# Editing a minibinder against a Methylomicrobium lacus response regulator

This site asks a binder to cover exposed hydrophobic side chains while accommodating the serines and charged groups among them. It lies on a response regulator transcription factor from Methylomicrobium lacus, where a mostly helical surface adjoins an arginine-rich loop.

The target sequence, which may be one domain of the protein: MDNECIVFLVDDNEVIRDSLSLSLRLAGFTIETYASGPDFLNAYGEYRPGCLLIDLHMPRMNGLEVQQELNRRNIQMPIIFMTGYGTAQDATASLKAGAVDFLIKPISGSILYARIHDALSQVCPTHTVPARRLQRK

The starting design, a 77-residue minibinder: MSVAEKLEKELEEMLRKKFGGLPKDERVKKGKEWAIEVLRYLLPFILEQIDDEEEIKEVLRMAESFYLDKKVEKLFQ

Computed backbone of the complex, before any changes:
Amino acid sequence: MDNECIVFLVDDNEVIRDSLSLSLRLAGFTIETYASGPDFLNAYGEYRPGCLLIDLHMPRMNGLEVQQELNRRNIQMPIIFMTGYGTAQDATASLKAGAVDFLIKPISGSILYARIHDALSQVCPTHTVPARRLQRK
Amino acid sequence: MSVAEKLEKELEEMLRKKFGGLPKDERVKKGKEWAIEVLRYLLPFILEQIDDEEEIKEVLRMAESFYLDKKVEKLFQ
Repeated sequence: MDNECIVFLVDDNEVIRDSLSLSLRLAGFTIETYASGPDFLNAYGEYRPGCLLIDLHMPRMNGLEVQQELNRRNIQMPIIFMTGYGTAQDATASLKAGAVDFLIKPISGSILYARIHDALSQVCPTHTVPARRLQRK
Repeated sequence: MSVAEKLEKELEEMLRKKFGGLPKDERVKKGKEWAIEVLRYLLPFILEQIDDEEEIKEVLRMAESFYLDKKVEKLFQ
């Protein structure tokens, strides 16, 4: 079961955050949402297995700064950046710092679900594939 | 439960949670604005995952109910 593994969603846009969290919950992921990098970092505390799905461009603390803080804390979490606007330089910097993916919005749902599945599989041996299972039990 | 029914239930729960504490006029106005914007981003994700034509029609009919004033107004009445 993927109850133990969490998709942490950080995006300052309420509509995007609500839309993605709803989509991911319907696909069977367990998700926690945060409106800012500081809120996520303050709530995270000690290691909890999961992956970080984070918007690159946010006020006060952007996604790369969140990645840097996780690295400083020695937290080995797969990070997937999502952005509506990004440059090759942003992608290069994020991947050199250890991100597992950099996705430009709009992202197809099938691509996003597959990348989250791959990220969770790296850290959660009990994770199951949620693809076509919007509700199966 | 179909995809459309699950989606509708989740949207209704979120509407109640986010806007249920607001004054009556604001609940309906903000709830409709939110629902329309959320569906605008969400529908391409959901519809991409559905191969069955009948399921696609169900999701579109459900979404249409939010674009017309009736769904949100009924929820908060």

The binder initially meets the target through its first two helices. Each trial applies one or more script-chosen edits to the working design, meaning the best design so far. All structures and binding changes described here are computed predictions, not experimental observations.

## Trial 1: Q49->M

The bottom line on Q49->M is improved predicted binding. In the binder's second helix, glutamine rests against target S110 and Y113. Methionine keeps both and also reaches target G109 and R133. Nearby, binder I46 gains contact with target L26, and binder E48 gains a hydrogen bond to the backbone of target S110. A flexible, nonpolar side chain probably suits the surface beside the tyrosine ring better than an amide does. The edit is carried forward.

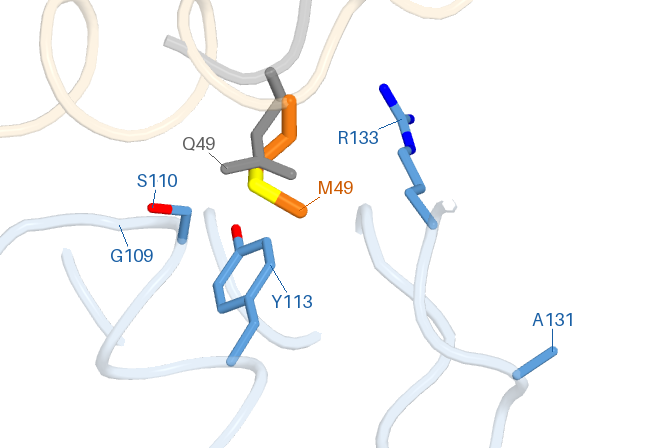
Q49->M beside target G109, S110, Y113 and R133, with the old side chain gray, the new one orange and target residues blue. Each close-up shows one of several predicted models, with close polar atoms joined by dashes; the discussion ignores those that don't recur across predictions.

## Trial 2: E10->K/M49->F

Following E10->K/M49->F, predicted binding is reduced. Binder E10, in the first helix, forms a salt bridge with target R25. Lysine keeps the contact with target L22 but loses that bridge. Phenylalanine at binder position 49 covers much the same surface as methionine, trading target R133 for L134. Losing the charge pair is a plausible cause, although neither edit is tested alone. Both are dropped.

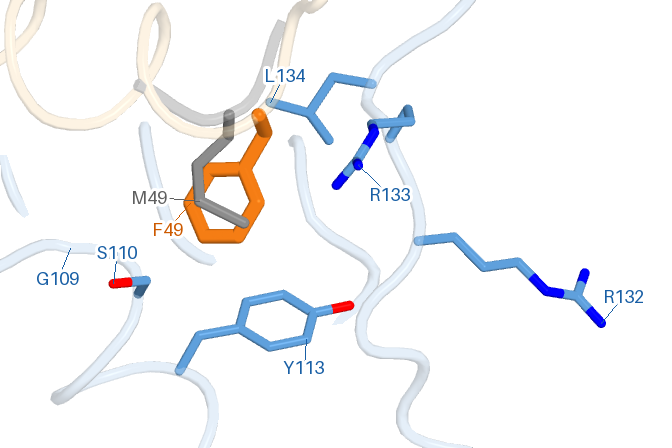
M49->F with target G109, S110, Y113, R133 and L134.

## Trial 3: K18->I

The K18->I variant is predicted to bind far more loosely than the working design. From the first helix, binder K18 forms salt bridges with target E14 and D18, whereas isoleucine only grazes the aspartate. The likely cost is that these acids lose a positive partner and face a side chain with no polar group. Lysine stays.

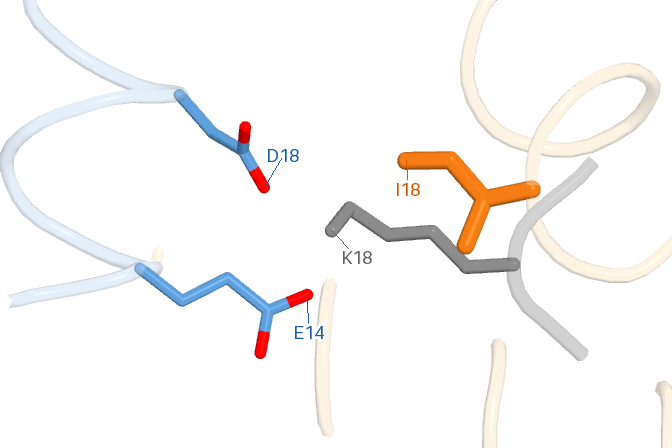
K18->I with target E14 and D18.

## Trial 4: E48->R

Introducing E48->R is expected to make binding weaker. Binder E48, in the second helix, hydrogen-bonds to target S108 and to the backbone of target G109 and S110. Arginine gives these up, leaving a backbone hydrogen bond with target R133, while binder K6 and M49 lose contact with target L26 and R133, respectively. Target G109 and S110 begin a helix, where exposed backbone NH groups favor an acceptor, which probably explains the preference for glutamate. The edit is discarded.

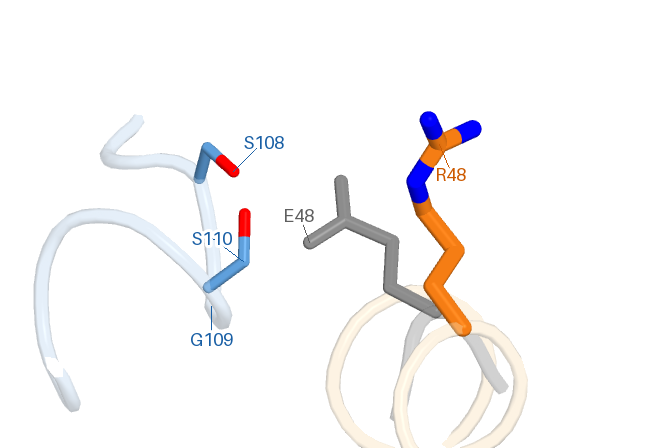
E48->R with target S108, G109 and S110.

## Trial 5: K18->Y/L42->M

With K18->Y/L42->M in place, the binder is predicted to underperform the working design. Tyrosine touches and hydrogen-bonds to target D18, but the salt bridges to target E14 and D18 disappear. In the second helix, methionine retains leucine's contacts with target L22 and S23 and loses S19. The missing positive charge fits trial 3, though methionine may share the responsibility. Neither edit is kept.

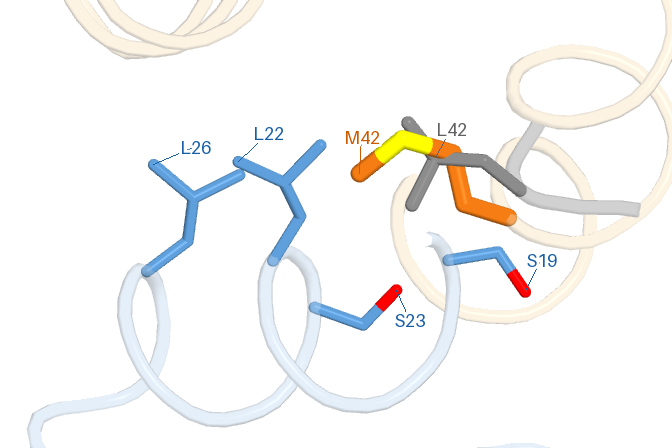
L42->M with target S19, L22, S23 and L26.

## Trial 6: L7->V

The net result of L7->V is essentially unaffected predicted binding. Binder L7, in the first helix, lies against target L26, which the shorter valine only brushes. Other contacts shift too: binder M14 leaves target L22 and binder I46 leaves target S23, while binder D51 meets target R133. Close packing at position 7 therefore seems dispensable. With no clear gain, the working design keeps leucine.

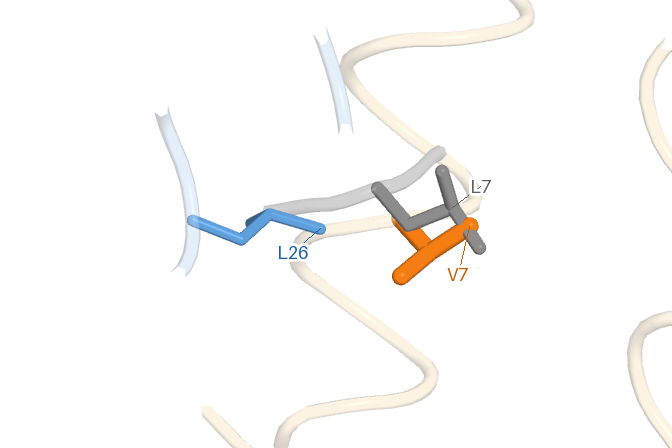
L7->V with target L26.

## Trial 7: L7->E

Following L7->E, modelled binding is sharply reduced. Glutamate still reaches target L26, but binder F45 loses contact with target Y113, and binder I46 with target S23. Since valine is tolerated with less contact, the trouble is probably the charge: a carboxylate next to leucine sheds water without gaining a polar partner. The edit is dropped.

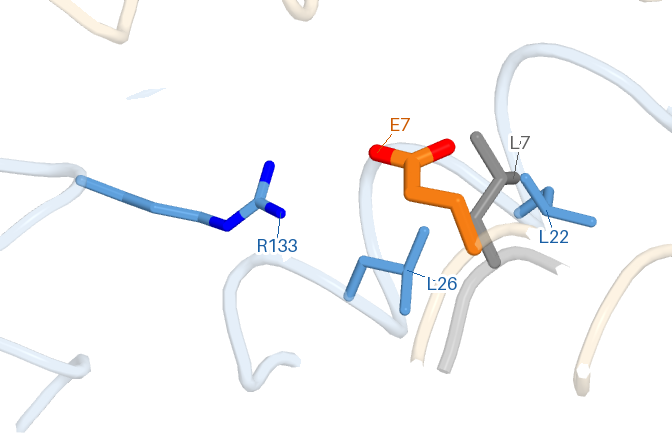
L7->E with target L22, L26 and R133.

## Trial 8: K18->S

The K18->S variant is computed to be a looser binder than the working design. Serine makes no lasting contact with the target, so the salt bridges to target E14 and D18 go. Binder V38 also loses its backbone hydrogen bond to target S19, and binder F45 leaves target L20 and Y113. The penalty is smaller than with isoleucine, perhaps because a small polar group sits more comfortably near acids. Lysine again stays.

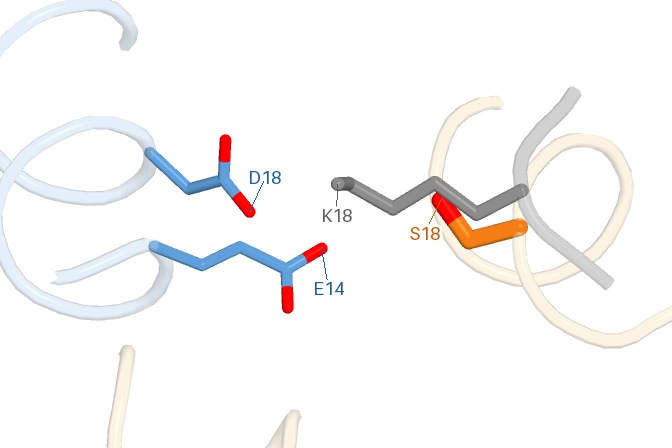
K18->S with target E14 and D18.

## Trial 9: W34->H/Y41->I

Adding W34->H/Y41->I is expected to make binding tighter. Both positions lie in the binder's second helix. Histidine preserves tryptophan's hydrogen bond to target D18 and shifts its packing to target E14 and V15. Isoleucine sits against target S19, where tyrosine touches target V15. The gain comes even though binder E48 loses its hydrogen bond to the backbone of target S110. Smaller side chains may let the helices fit together better, but the credit cannot be divided. Both edits are carried forward.

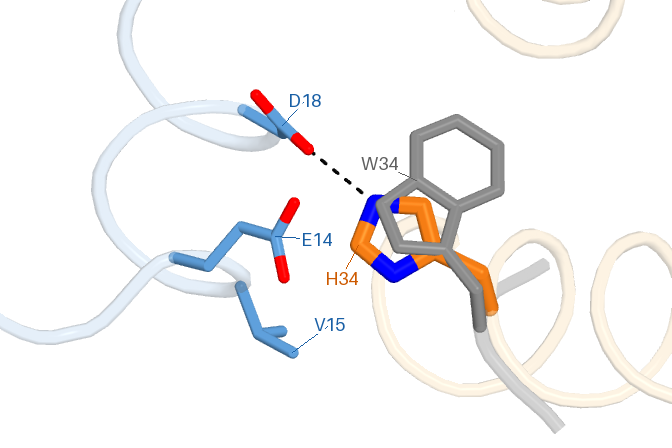
W34->H with target E14, V15 and D18.

## Trial 10: L7->F

With L7->F in place, predicted binding falls below that of the working design. The ring keeps leucine's contact with target L26 and adds target L22. However, binder I46 parts from target S23 and L134, and binder M49 loses a backbone-to-backbone hydrogen bond with target L134. The extra bulk may gain local contact at the expense of the second helix's fit. Leucine is retained.

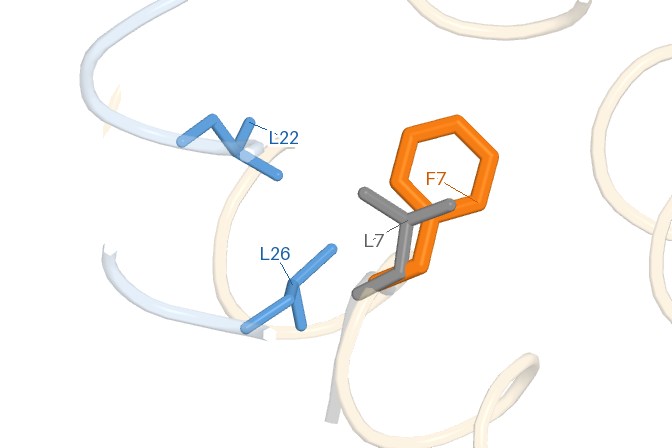
L7->F with target L22 and L26.

## Trial 11: I46->Y/E48->V

The bottom line on I46->Y/E48->V is much poorer predicted binding. In the working design, binder I46 nestles against target S23, L26 and L134, while binder E48 hydrogen-bonds to target G109 and S110. The variant cannot be placed reliably on the target, so its contacts are unknown. Tyrosine may crowd its neighbors, and valine cannot replace the carboxylate's hydrogen bonds; either or both could be responsible. Both edits are discarded.

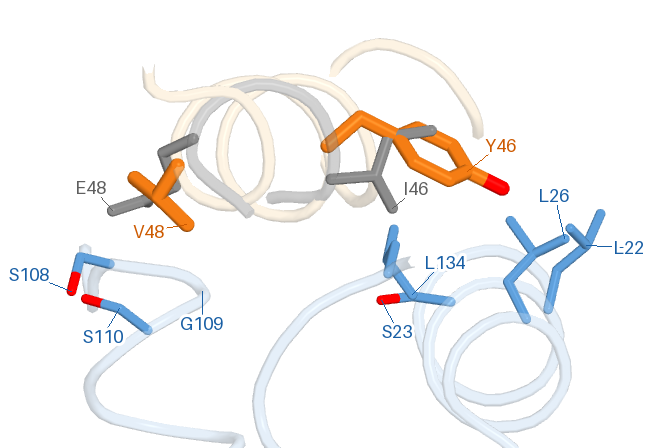
I46->Y/E48->V laid onto the earlier design's pose, with target S23, L26, S108, G109, S110 and L134.

## Trial 12: E37->F

Following E37->F, computed binding is reduced. At this second-helix position, glutamate and phenylalanine both touch target V15, and nothing else at the interface visibly changes. The contacts do not explain the loss. Glutamate stays.

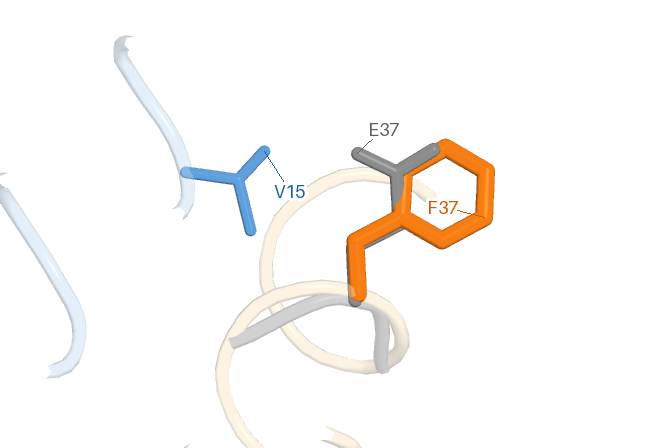
E37->F with target V15.

## Trial 13: H34->K

The H34->K variant is predicted to be far looser than the working design. Lysine forms salt bridges with target E14 and D18, replacing histidine's packing against target E14 and V15 and its hydrogen bond to the aspartate. Binder K18 already pairs with those acids, so another positive charge may add little while sacrificing a ring that both packs and hydrogen-bonds. Histidine is retained.

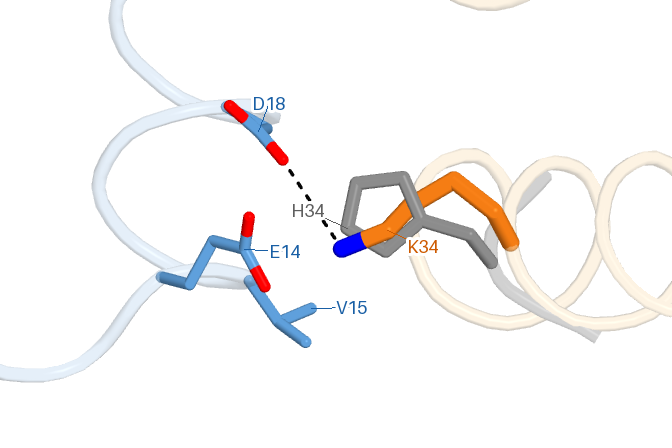
H34->K with target E14, V15 and D18.

## Trial 14: V38->Y

Introducing V38->Y is expected to make binding much weaker. Binder V38, in the second helix, sits close enough to target S19 to touch it and hydrogen-bond to it through the backbone. No dependable bound arrangement emerges for the tyrosine variant. The helices probably approach too closely here to admit a large ring. The edit is dropped.

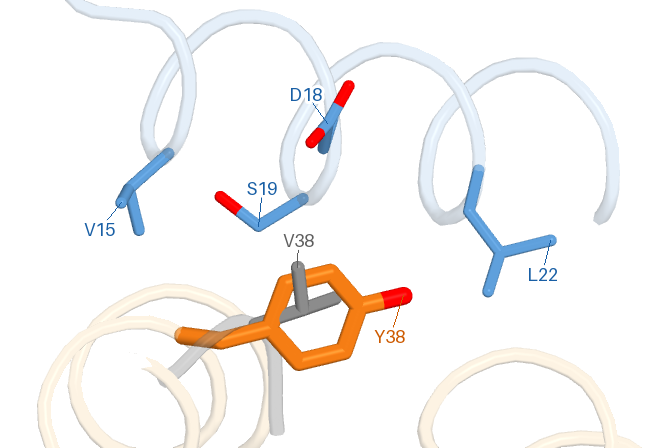
V38->Y with target V15, D18, S19 and L22.

## Trial 15: F45->I

With F45->I in place, the binder is predicted to outperform the working design. From the second helix, phenylalanine reaches target L20, G109 and L112, while isoleucine touches only the glycine. Binder E48 shifts its packing from target S108 to S110, and binder E55 loses packing against target R136. The contacts offer no obvious reason for a gain, although a smaller side chain might let the helix settle more comfortably. The edit is carried forward.

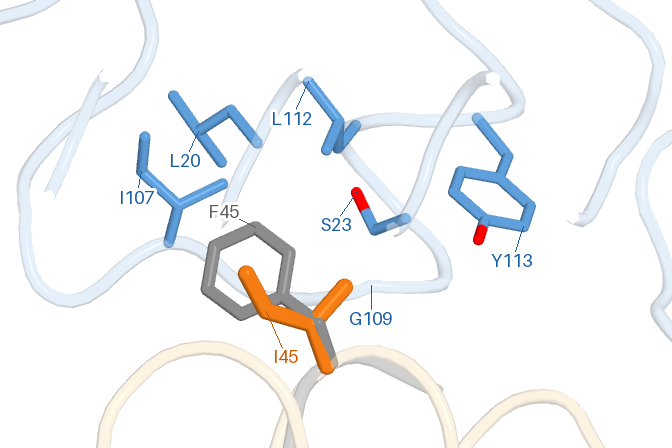
F45->I with target L20, S23, G109, L112 and Y113.

## Trial 16: V3->L

The net result of V3->L is about the same predicted binding. Near the start of the first helix, leucine keeps valine's contact with target L134 and adds target R136, while binder K6 gains hydrogen bonds to the backbone of target Q135 and K137. In exchange, binder M49 loses its backbone bond with target L134, and binder D51 its salt bridge with target R133. These changes along the target's tail may cancel out. Valine stays.

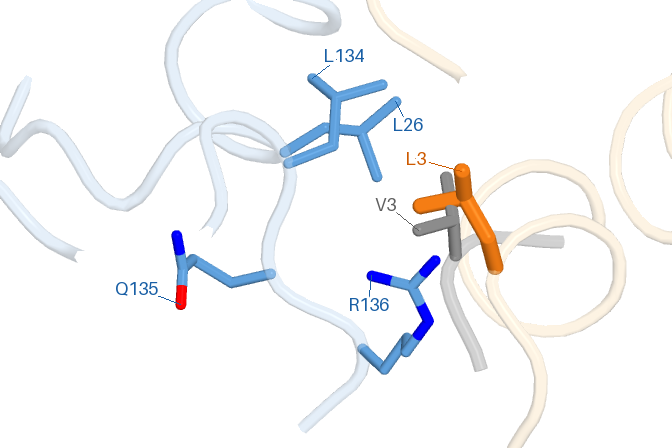
V3->L with target L26, L134, Q135 and R136.

## Trial 17: L42->K

Following L42->K, predicted binding is greatly reduced. Binder L42 lies in the middle of the interface against target S19, L22 and S23. The lysine variant has no trustworthy modelled position on the target. Burying a charge where none of these neighbors can neutralize it is the likely difficulty. The edit is discarded.

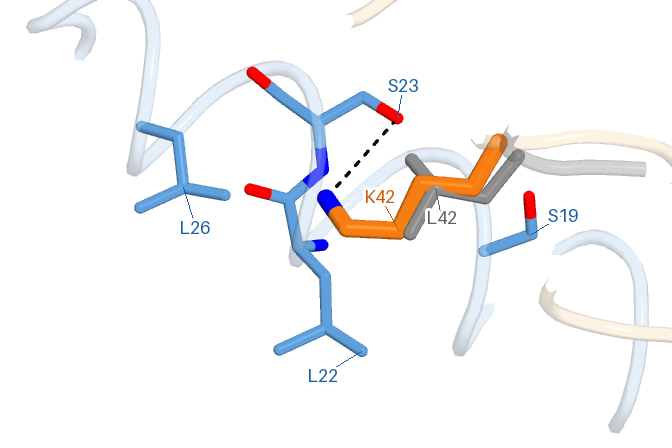
L42->K with target S19, L22, S23 and L26.

## The resulting design: W34->H/Y41->I/F45->I/Q49->M

The best design overall is the one from trial 15. It is predicted to bind far better than the starting design, and its interface is modelled with confidence.

Its sequence: MSVAEKLEKELEEMLRKKFGGLPKDERVKKGKEHAIEVLRILLPIILEMIDDEEEIKEVLRMAESFYLDKKVEKLFQ

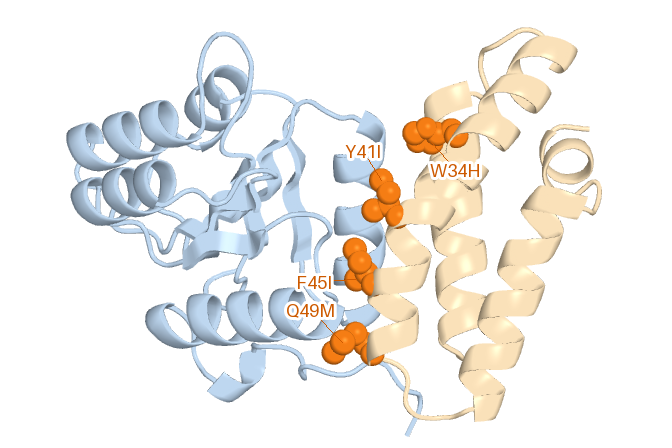
The whole final complex, with the target pale blue, the binder pale orange and the side chains of W34->H/Y41->I/F45->I/Q49->M as orange spheres.

## What this target wants from a binder

The predictions favor a core of moderately sized aliphatic side chains. Binder V38, I41, L42 and I46 follow the target helix from V15 to L26, with binder L7, L11 and M14 alongside. Binder I45 and M49 cover the area around target G109, and each improves predicted binding as a single edit. Binder H34 and I41 are supported only as a pair.

Around that core, the predictions favor specific polar partners: lysine at binder position 18 for target E14 and D18, a hydrogen-bonding ring at position 34 for target D18, and glutamate at position 48 for target S108 to S110. Glutamate is also preferred to phenylalanine at binder position 37 and, less certainly, to lysine at position 10. Binder positions 3 and 7 accept either valine or leucine.

The changes to avoid in the binder, according to these predictions, are an acid at position 7, lysine at 34 or 42, large rings at 7 or 38 and possibly 46, and removal of K18 or E48. Added contacts alone are a poor guide, since new salt bridges or a larger ring can accompany weaker predicted binding, while a side chain that touches less can improve it.